# Reading a Minibinder Interface on a Response Regulator

The starting design is a 66-residue minibinder that lays two helices against its target, a response regulator from Flavobacteriaceae.

Target sequence: MGKWSIGVIDDDDIYQMIMHKLICRTGLFKEKKKYCSAVMALEDFQDFNKALPDIILLDINMPEVDGWQFIERMRKLRPGFSTETRIYVVTSSIASSDVEKARTYEEIFEFLSKPLSVAKLKEIGEALDKSKSSA

Starting binder: SRTARLRRRWLRNFLASRPRFIDFNRRAYMKQGHSVAEALRLARELADATATGVTELAQELIRDDQ

The predicted pose of the binder on its target:
Amino acid sequence: MGKWSIGVIDDDDIYQMIMHKLICRTGLFKEKKKYCSAVMALEDFQDFNKALPDIILLDINMPEVDGWQFIERMRKLRPGFSTETRIYVVTSSIASSDVEKARTYEEIFEFLSKPLSVAKLKEIGEALDKSKSSA
Amino acid sequence: SRTARLRRRWLRNFLASRPRFIDFNRRAYMKQGHSVAEALRLARELADATATGVTELAQELIRDDQ
């Protein structure tokens, strides 16, 4: 039985299907939300009566609104959002410029390469367990 | 089918990304304080474990489209 909700923001439908199955195999997540674009996620997150996912796995390279623009728009939409959701940027882009750019965003908890393993997904959920175990 | 061909192409591209995946994670492990040799070993182990799970699931998706 999982404790945490997780959102995956990525326009790659095959990646989304694979991540869903990997997330389910961990047993650590009670809910997975699929967002096939940053725009779709922003539309959902503008409803302030809904909690953000506990964890967001965010792709960078997306049409219209990329992952960087997503974070910047979230700053305006929900100031302080990074205290409510832990953002992992997960990218197939390996350019050193993207790694350096990620360091300028305080909202990014960790910068990772695609795809994530079951072991890494478990690590992500367990890290959240530790940070919130006193609650 | 056309969807199966797209899914096979996706898997091929994923598998071809292994050198970039290893290089990225080697650099991340080195930033954590690992030696070059140890970082490379850890990055290769991560790549192998990840590829095993992803390949299995992608092959399921290719079969499911038949």

On the binder's first helix, Trp10 hydrogen-bonds to target Asp12 and rests against Ile14, Tyr15 and Ile18. Further along, binder Phe14, Phe21 and Phe24 cover the target's strand and loop from Phe111 to Pro115, with Phe24 also reaching target Ile94. The second helix sets binder Thr50 and Val54 against target Pro115, then follows the target helix running through Met17 and Arg25.

Each step mutates the parent, meaning the best design so far. All structures and outcomes come from a prediction model, and none is confirmed by experiment.

## Step 1: F14Y

What happens when binder Phe14, in the first helix, gains a hydroxyl?

Result: The variant falls far behind in the prediction. Phenylalanine rests on target Pro115, whereas tyrosine leaves the binder without a reliable placement. The spot may lack room or a partner for the hydroxyl.

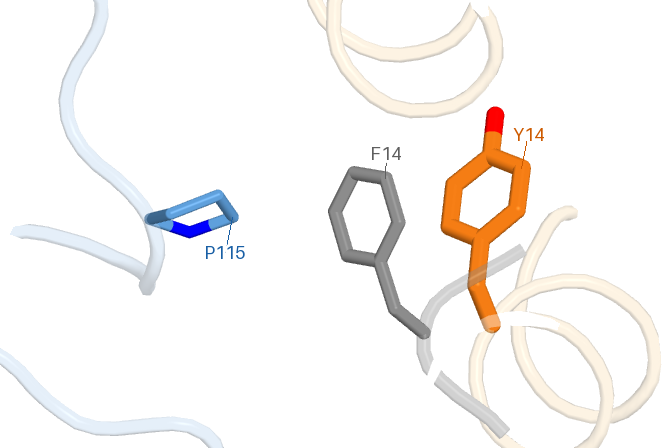
F14Y overlaid on the parent's pose near target Pro115, with the old side chain gray, the new one orange and target residues blue. These views use one predicted model apiece and draw its polar contacts as dashes; some don't hold up in repeat predictions, and the text doesn't count them.

## Step 2: F24N

How does a small, polar asparagine fare in place of the first helix's Phe24?

Result: It underperforms badly in silico. The ring lies across target Ile94, Phe111, Leu112 and Ser113, and without it the model cannot settle on a pose. Asparagine probably covers this largely nonpolar patch poorly.

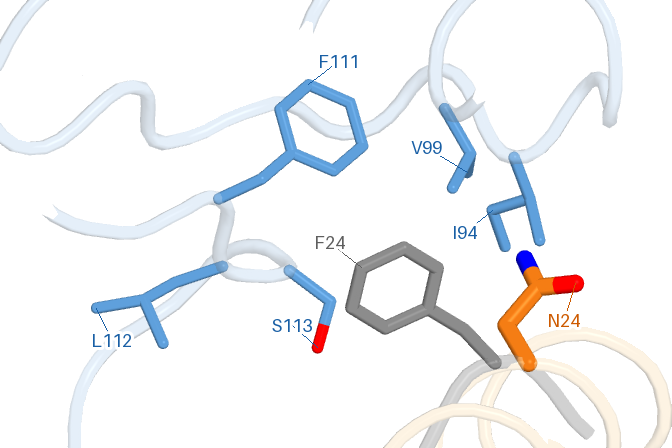
F24N overlaid on the parent's pose, with target Ile94, Phe111 and Leu112.

## Step 3: F21M

What if flexible methionine replaces Phe21 on the same helix?

Result: By the model, this variant is less likely to bind. Phenylalanine touches target Ser113, Lys114 and Pro115, while the methionine variant's placement is uncertain. A rigid ring may brace this region better.

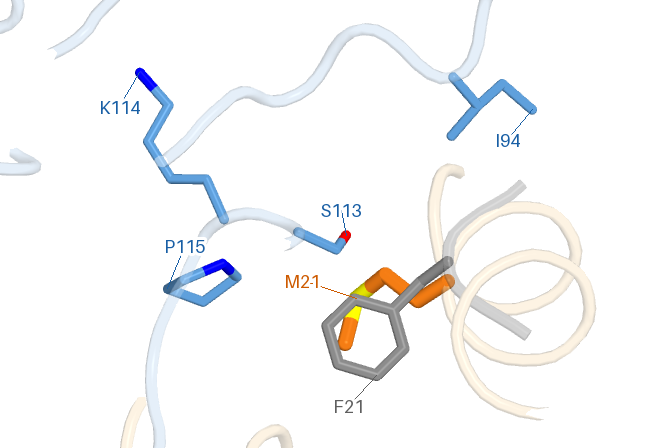
F21M beside target Ser113, Lys114 and Pro115.

## Step 4: F24W

How does binder position 24 respond to a larger aromatic ring?

Result: Tryptophan comes out behind in the prediction. Phenylalanine's fit between target Ile94 and the strand gives way to an unreliable pose, suggesting that size or shape matters here alongside nonpolar character.

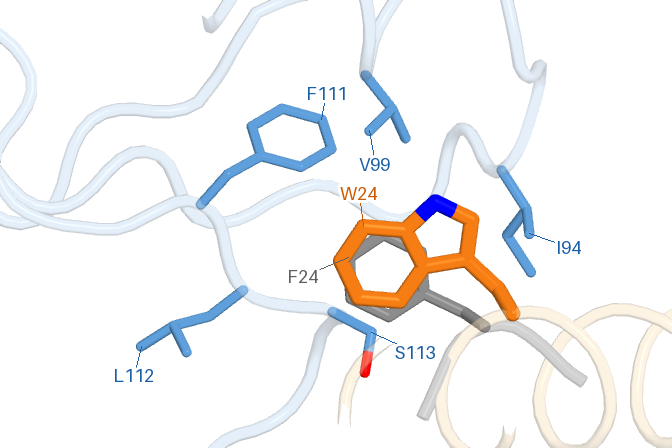
F24W overlaid on the parent's pose, with target Ile94, Phe111 and Leu112.

## Step 5: L57V

What follows from shortening the second helix's Leu57 to valine?

Result: The variant greatly outperforms the start in silico and becomes the parent. Valine keeps target Ile18, Lys21 and Leu22 but lets go of Arg25. Binder Glu60 gains a salt bridge to target Lys21, which binder Leu61 now touches too, although binder Phe21 loses target Lys114 and Pro115. The shorter side chain plausibly lets the helices sit together more comfortably.

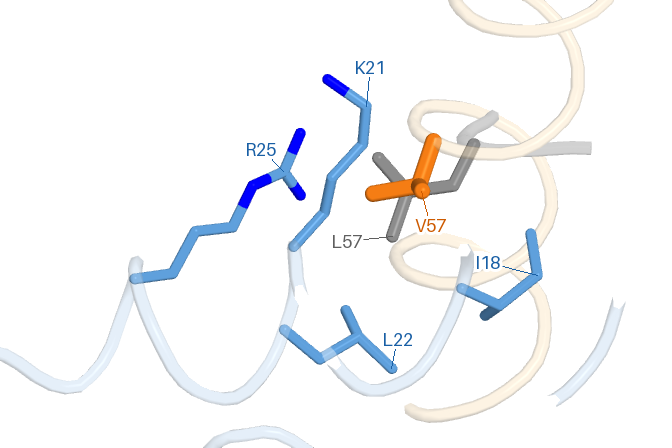
L57V among target Ile18, Lys21, Leu22 and Arg25.

## Step 6: K31R and D65H

What do arginine late in the first helix and histidine near the binder's end do together?

Result: The pair comes out ahead in the prediction, and both are carried forward. Arg31, like the lysine, sits near the similarly charged target Arg103, and position 65 has no lasting target contact either way. The contacts do not explain the gain or assign it to one mutation.

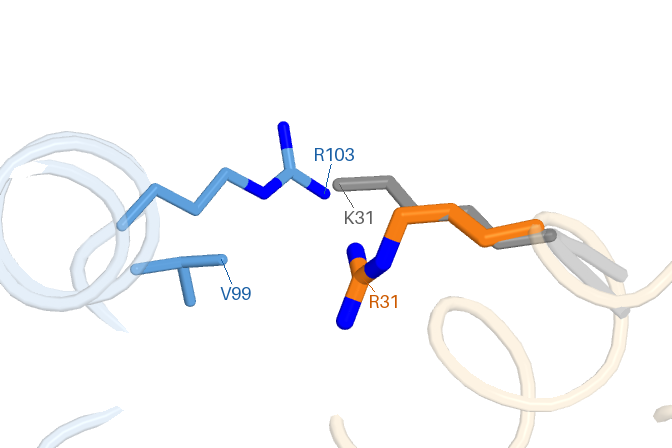
K31R near target Val99 and Arg103.

## Step 7: E56D and V57L

What if binder Glu56 shortens to aspartate while its neighbour returns to leucine?

Result: The model makes this variant far less likely to bind. The parent's Glu56 forms a salt bridge with target Arg25 and its Val57 nestles against the target helix, but the variant has no dependable pose. Step 5 makes leucine a likely cause, though aspartate may contribute.

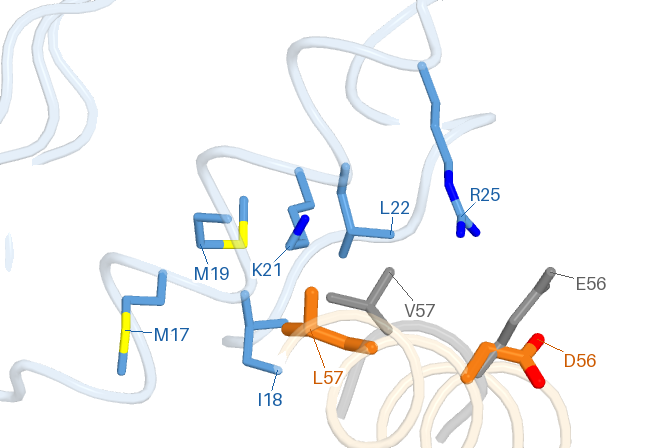
E56D and V57L overlaid on the parent's pose, with target Ile18, Lys21, Leu22 and Arg25.

## Step 8: F14I and E56T

How does the binder take a beta-branched residue in each helix?

Result: It underperforms the parent in silico. The pose changes, with binder Ile14 only grazing target Ser113 to Pro115, where phenylalanine leaned on the proline. Binder Thr56 gives up the salt bridge to target Arg25. Either loss could matter.

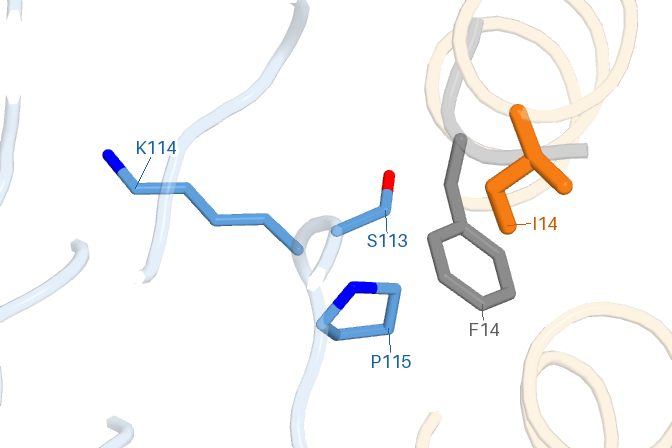
F14I near target Ser113, Lys114 and Pro115, with the parent overlaid on the variant's pose.

## Step 9: N25D

What does a negative charge do at the first helix's Asn25?

Result: Aspartate comes out behind in the prediction. Both residues hydrogen-bond to target Ser113, but the surroundings shift. Binder Arg18 and Phe21 gain contacts, while binder Arg20 leaves target Ile94 and binder Val54 leaves target Pro115. The cost of partly burying a charge is one possible explanation.

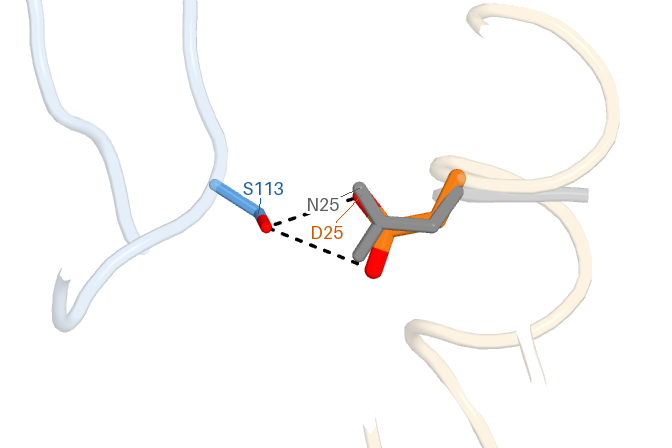
N25D beside target Ser113.

## Step 10: F21L and L46S

What happens with leucine at first-helix position 21 and serine at second-helix position 46?

Result: The pair is less likely to bind, by the model. Leu21 only brushes target Ser113, which also loses its hydrogen bond from binder Asn25. Ser46 drops a faint contact with target Ser117. This fits step 3's apparent preference for a ring, but the mutations cannot be separated.

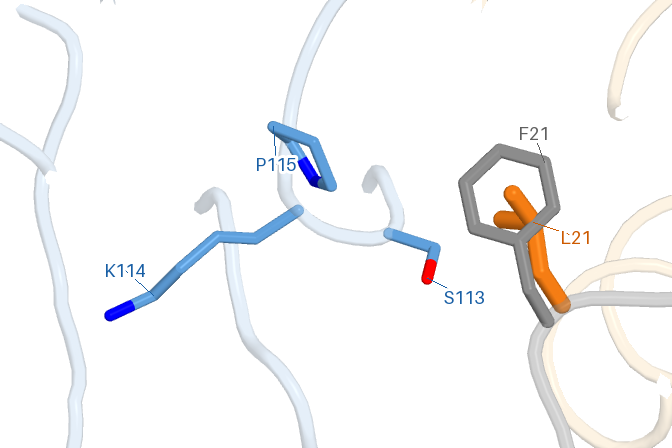
F21L beside target Ser113, Lys114 and Pro115.

## Step 11: G53L

What if the second helix's Gly53 acquires a leucine side chain?

Result: The variant underperforms by a wide margin in silico. Glycine skims target Leu22 and Arg25, whereas leucine meets Met17, Ile18 and Lys21 in a different pose. The added bulk probably does not fit the original arrangement.

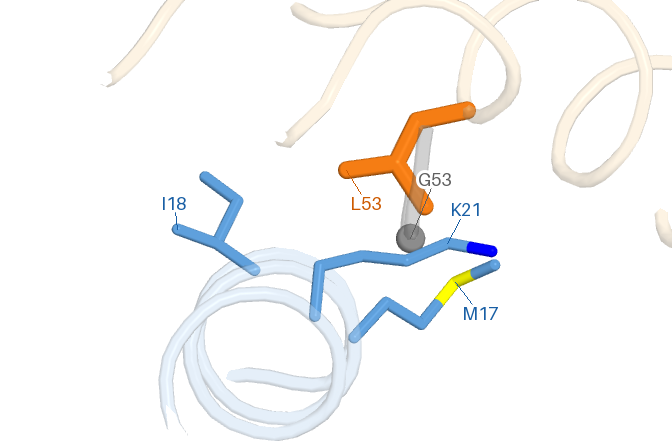
G53L near target Met17, Ile18 and Lys21, with the parent overlaid on the variant's pose.

## Step 12: R7L

How does leucine fare in place of Arg7, early in the binder's first helix?

Result: It comes out ahead in the prediction and joins the parent. Arginine touches target Ile14 and Met17, and leucine keeps only Ile14. Binder Thr3 now reaches target Met17, binder Leu6 meets target Ile14, and binder Trp10 gains target Pro115, though binder Val54 loses target Ile18. An uncharged side chain may suit this greasy surface better.

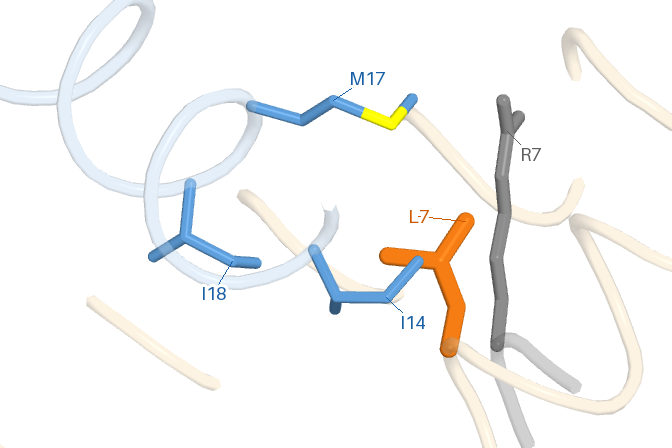
R7L beside target Ile14, Met17 and Ile18.

## Step 13: W10K

What comes of trading binder Trp10 for lysine?

Result: The prediction is about level, and the parent stays. A salt bridge replaces the hydrogen bond to target Asp12. Lysine keeps target Ile14 but loses Tyr15, Ile18 and Pro115. The charge pair and new contacts from binder Phe14 and Phe21 may compensate.

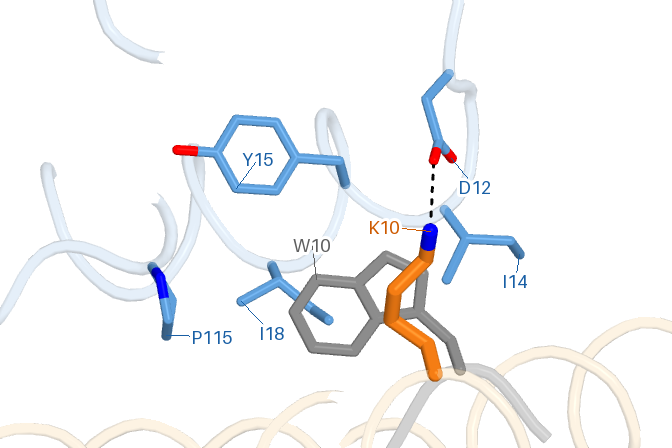
W10K among target Asp12, Ile14, Tyr15, Ile18 and Pro115.

## Step 14: F24L and A58G

What if binder Phe24 becomes leucine while the second helix's Ala58 becomes glycine?

Result: The pair roughly matches the parent in silico and is not kept. Leu24 holds target Ile94 but loses the strand, and position 58 still grazes target Ile18. Leucine may preserve enough nonpolar cover, although glycine could be offsetting a loss.

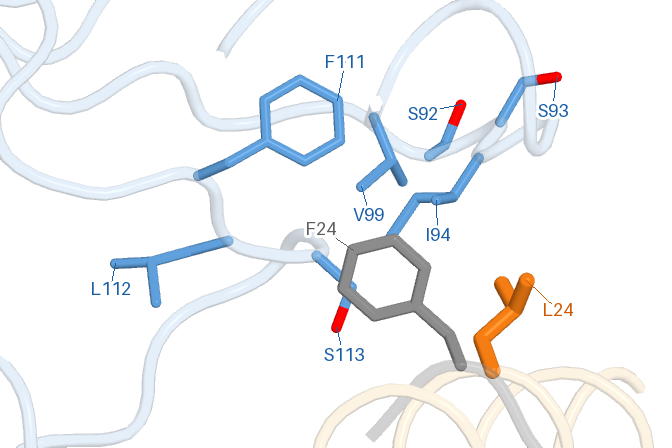
F24L near target Ile94, Phe111, Leu112 and Ser113.

## Step 15: G53I

How does isoleucine do at binder position 53?

Result: By the model, it is less likely to bind. It presses on target Leu22 and Arg25, which glycine only skims, but binder Trp10 loses target Tyr15 and binder Val54 loses target Pro115. As with leucine, bulk here seems to disturb the wider fit.

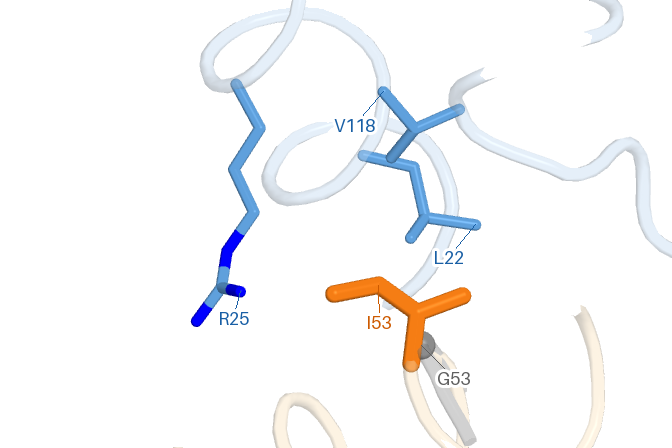
G53I beside target Leu22, Arg25 and Val118.

## Step 16: W10Y

What does the smaller ring of tyrosine do at binder position 10?

Result: It comes out about even in the prediction, so tryptophan stays. Tyrosine retains target Ile14, Tyr15 and Ile18 without the Pro115 contact or the hydrogen bond to Asp12, suggesting that neither is essential for this residue.

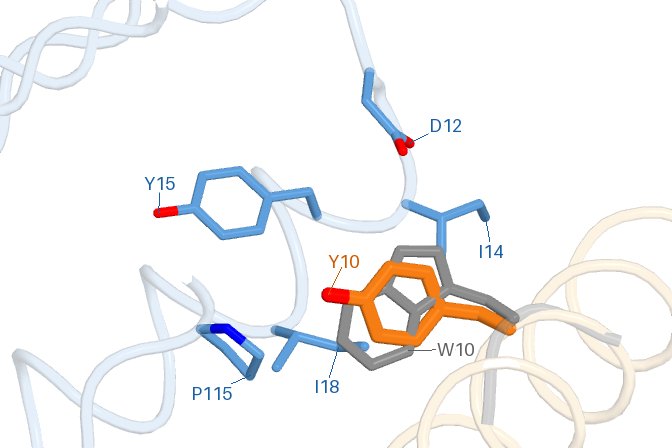
W10Y among target Asp12, Ile14, Tyr15, Ile18 and Pro115.

## Step 17: L6Q and R27V

What happens when the first helix takes glutamine at position 6 and valine at 27?

Result: The variant is about as likely to bind, by the model, and neither mutation is kept. Gln6 touches target Ile14 as leucine does, while Val27 loses arginine's hydrogen bond to the backbone of target Ile94.

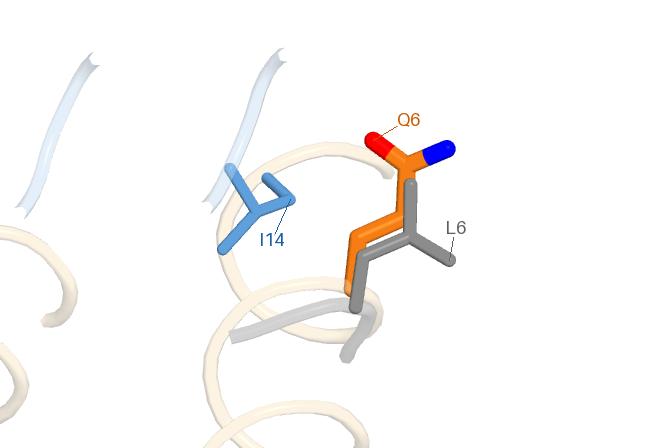
L6Q beside target Ile14.

## Step 18: R20A

What if the first helix's Arg20 is trimmed to alanine?

Result: It performs much like the parent in silico, and arginine remains. Alanine still touches target Ile94, so the long, charged side chain appears to add little.

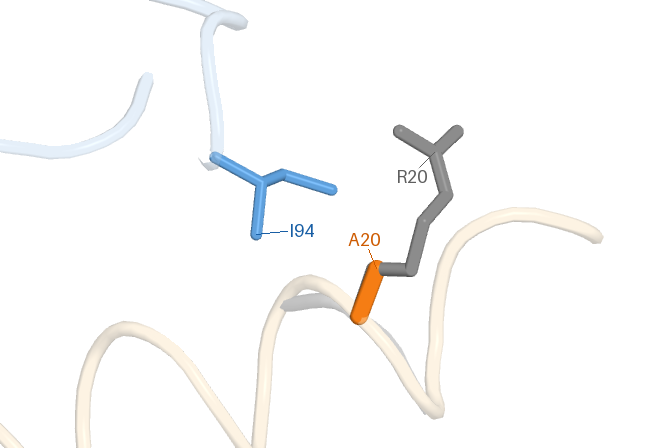
R20A beside target Ile94.

## Step 19: R27H

How does histidine fare in place of binder Arg27?

Result: The prediction is essentially unchanged, and the parent stands. Histidine loses the hydrogen bond to the target's Ile94 backbone and finds no stable partner. Together with step 17, this suggests the bond is dispensable.

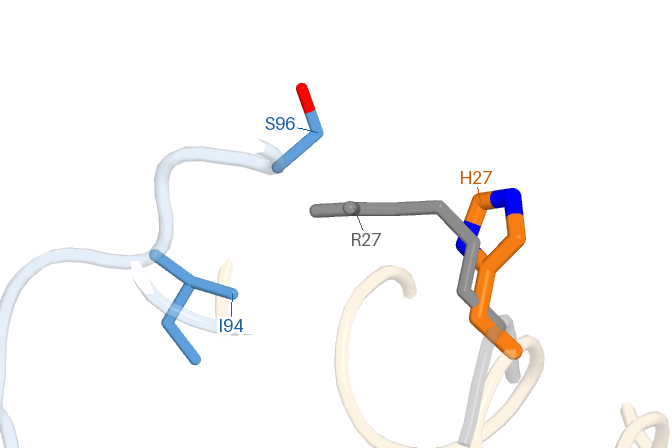
R27H near target Ile94 and Ser96.

## The resulting design

The best design overall carries R7L, K31R, L57V and D65H. It comes out far ahead of the start in the prediction, with a confidently modelled interface.

Final binder: SRTARLLRRWLRNFLASRPRFIDFNRRAYMRQGHSVAEALRLARELADATATGVTEVAQELIRDHQ

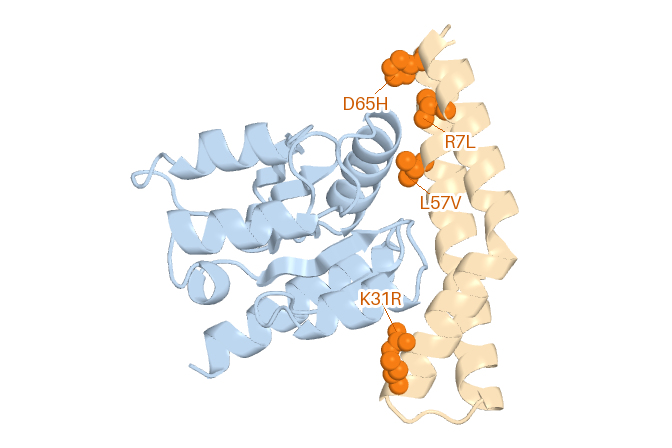
The final complex, with the target pale blue, the binder pale orange and side chains that differ from the start as orange spheres.

## What this target wants from a binder

Against target Ile94 and the stretch from Phe111 to Pro115, the predictions favor phenylalanine at binder positions 14, 21 and 24, with neutral Asn25 hydrogen-bonding to target Ser113. They disfavor tyrosine at 14, methionine at 21, asparagine or tryptophan at 24, and aspartate at 25. Leucine at 24 is tolerated, at least alongside A58G.

Along the target helix, the predictions favor compact binder residues: valine over leucine at 57, and glycine over leucine or isoleucine at 53. Binder Glu56 and Glu60 complement the target's Arg25 and Lys21, though neither is tested alone. Beside target Ile14, leucine is preferred to arginine at binder position 7.

Binder position 10 accepts tryptophan, tyrosine or lysine, and the arginines at 20 and 27 appear replaceable. Binder Arg31 and His65 are favored as a pair, for unclear reasons. Above all, the predictions favor well-fitted nonpolar side chains on the first helix and little bulk where the second lies against the target.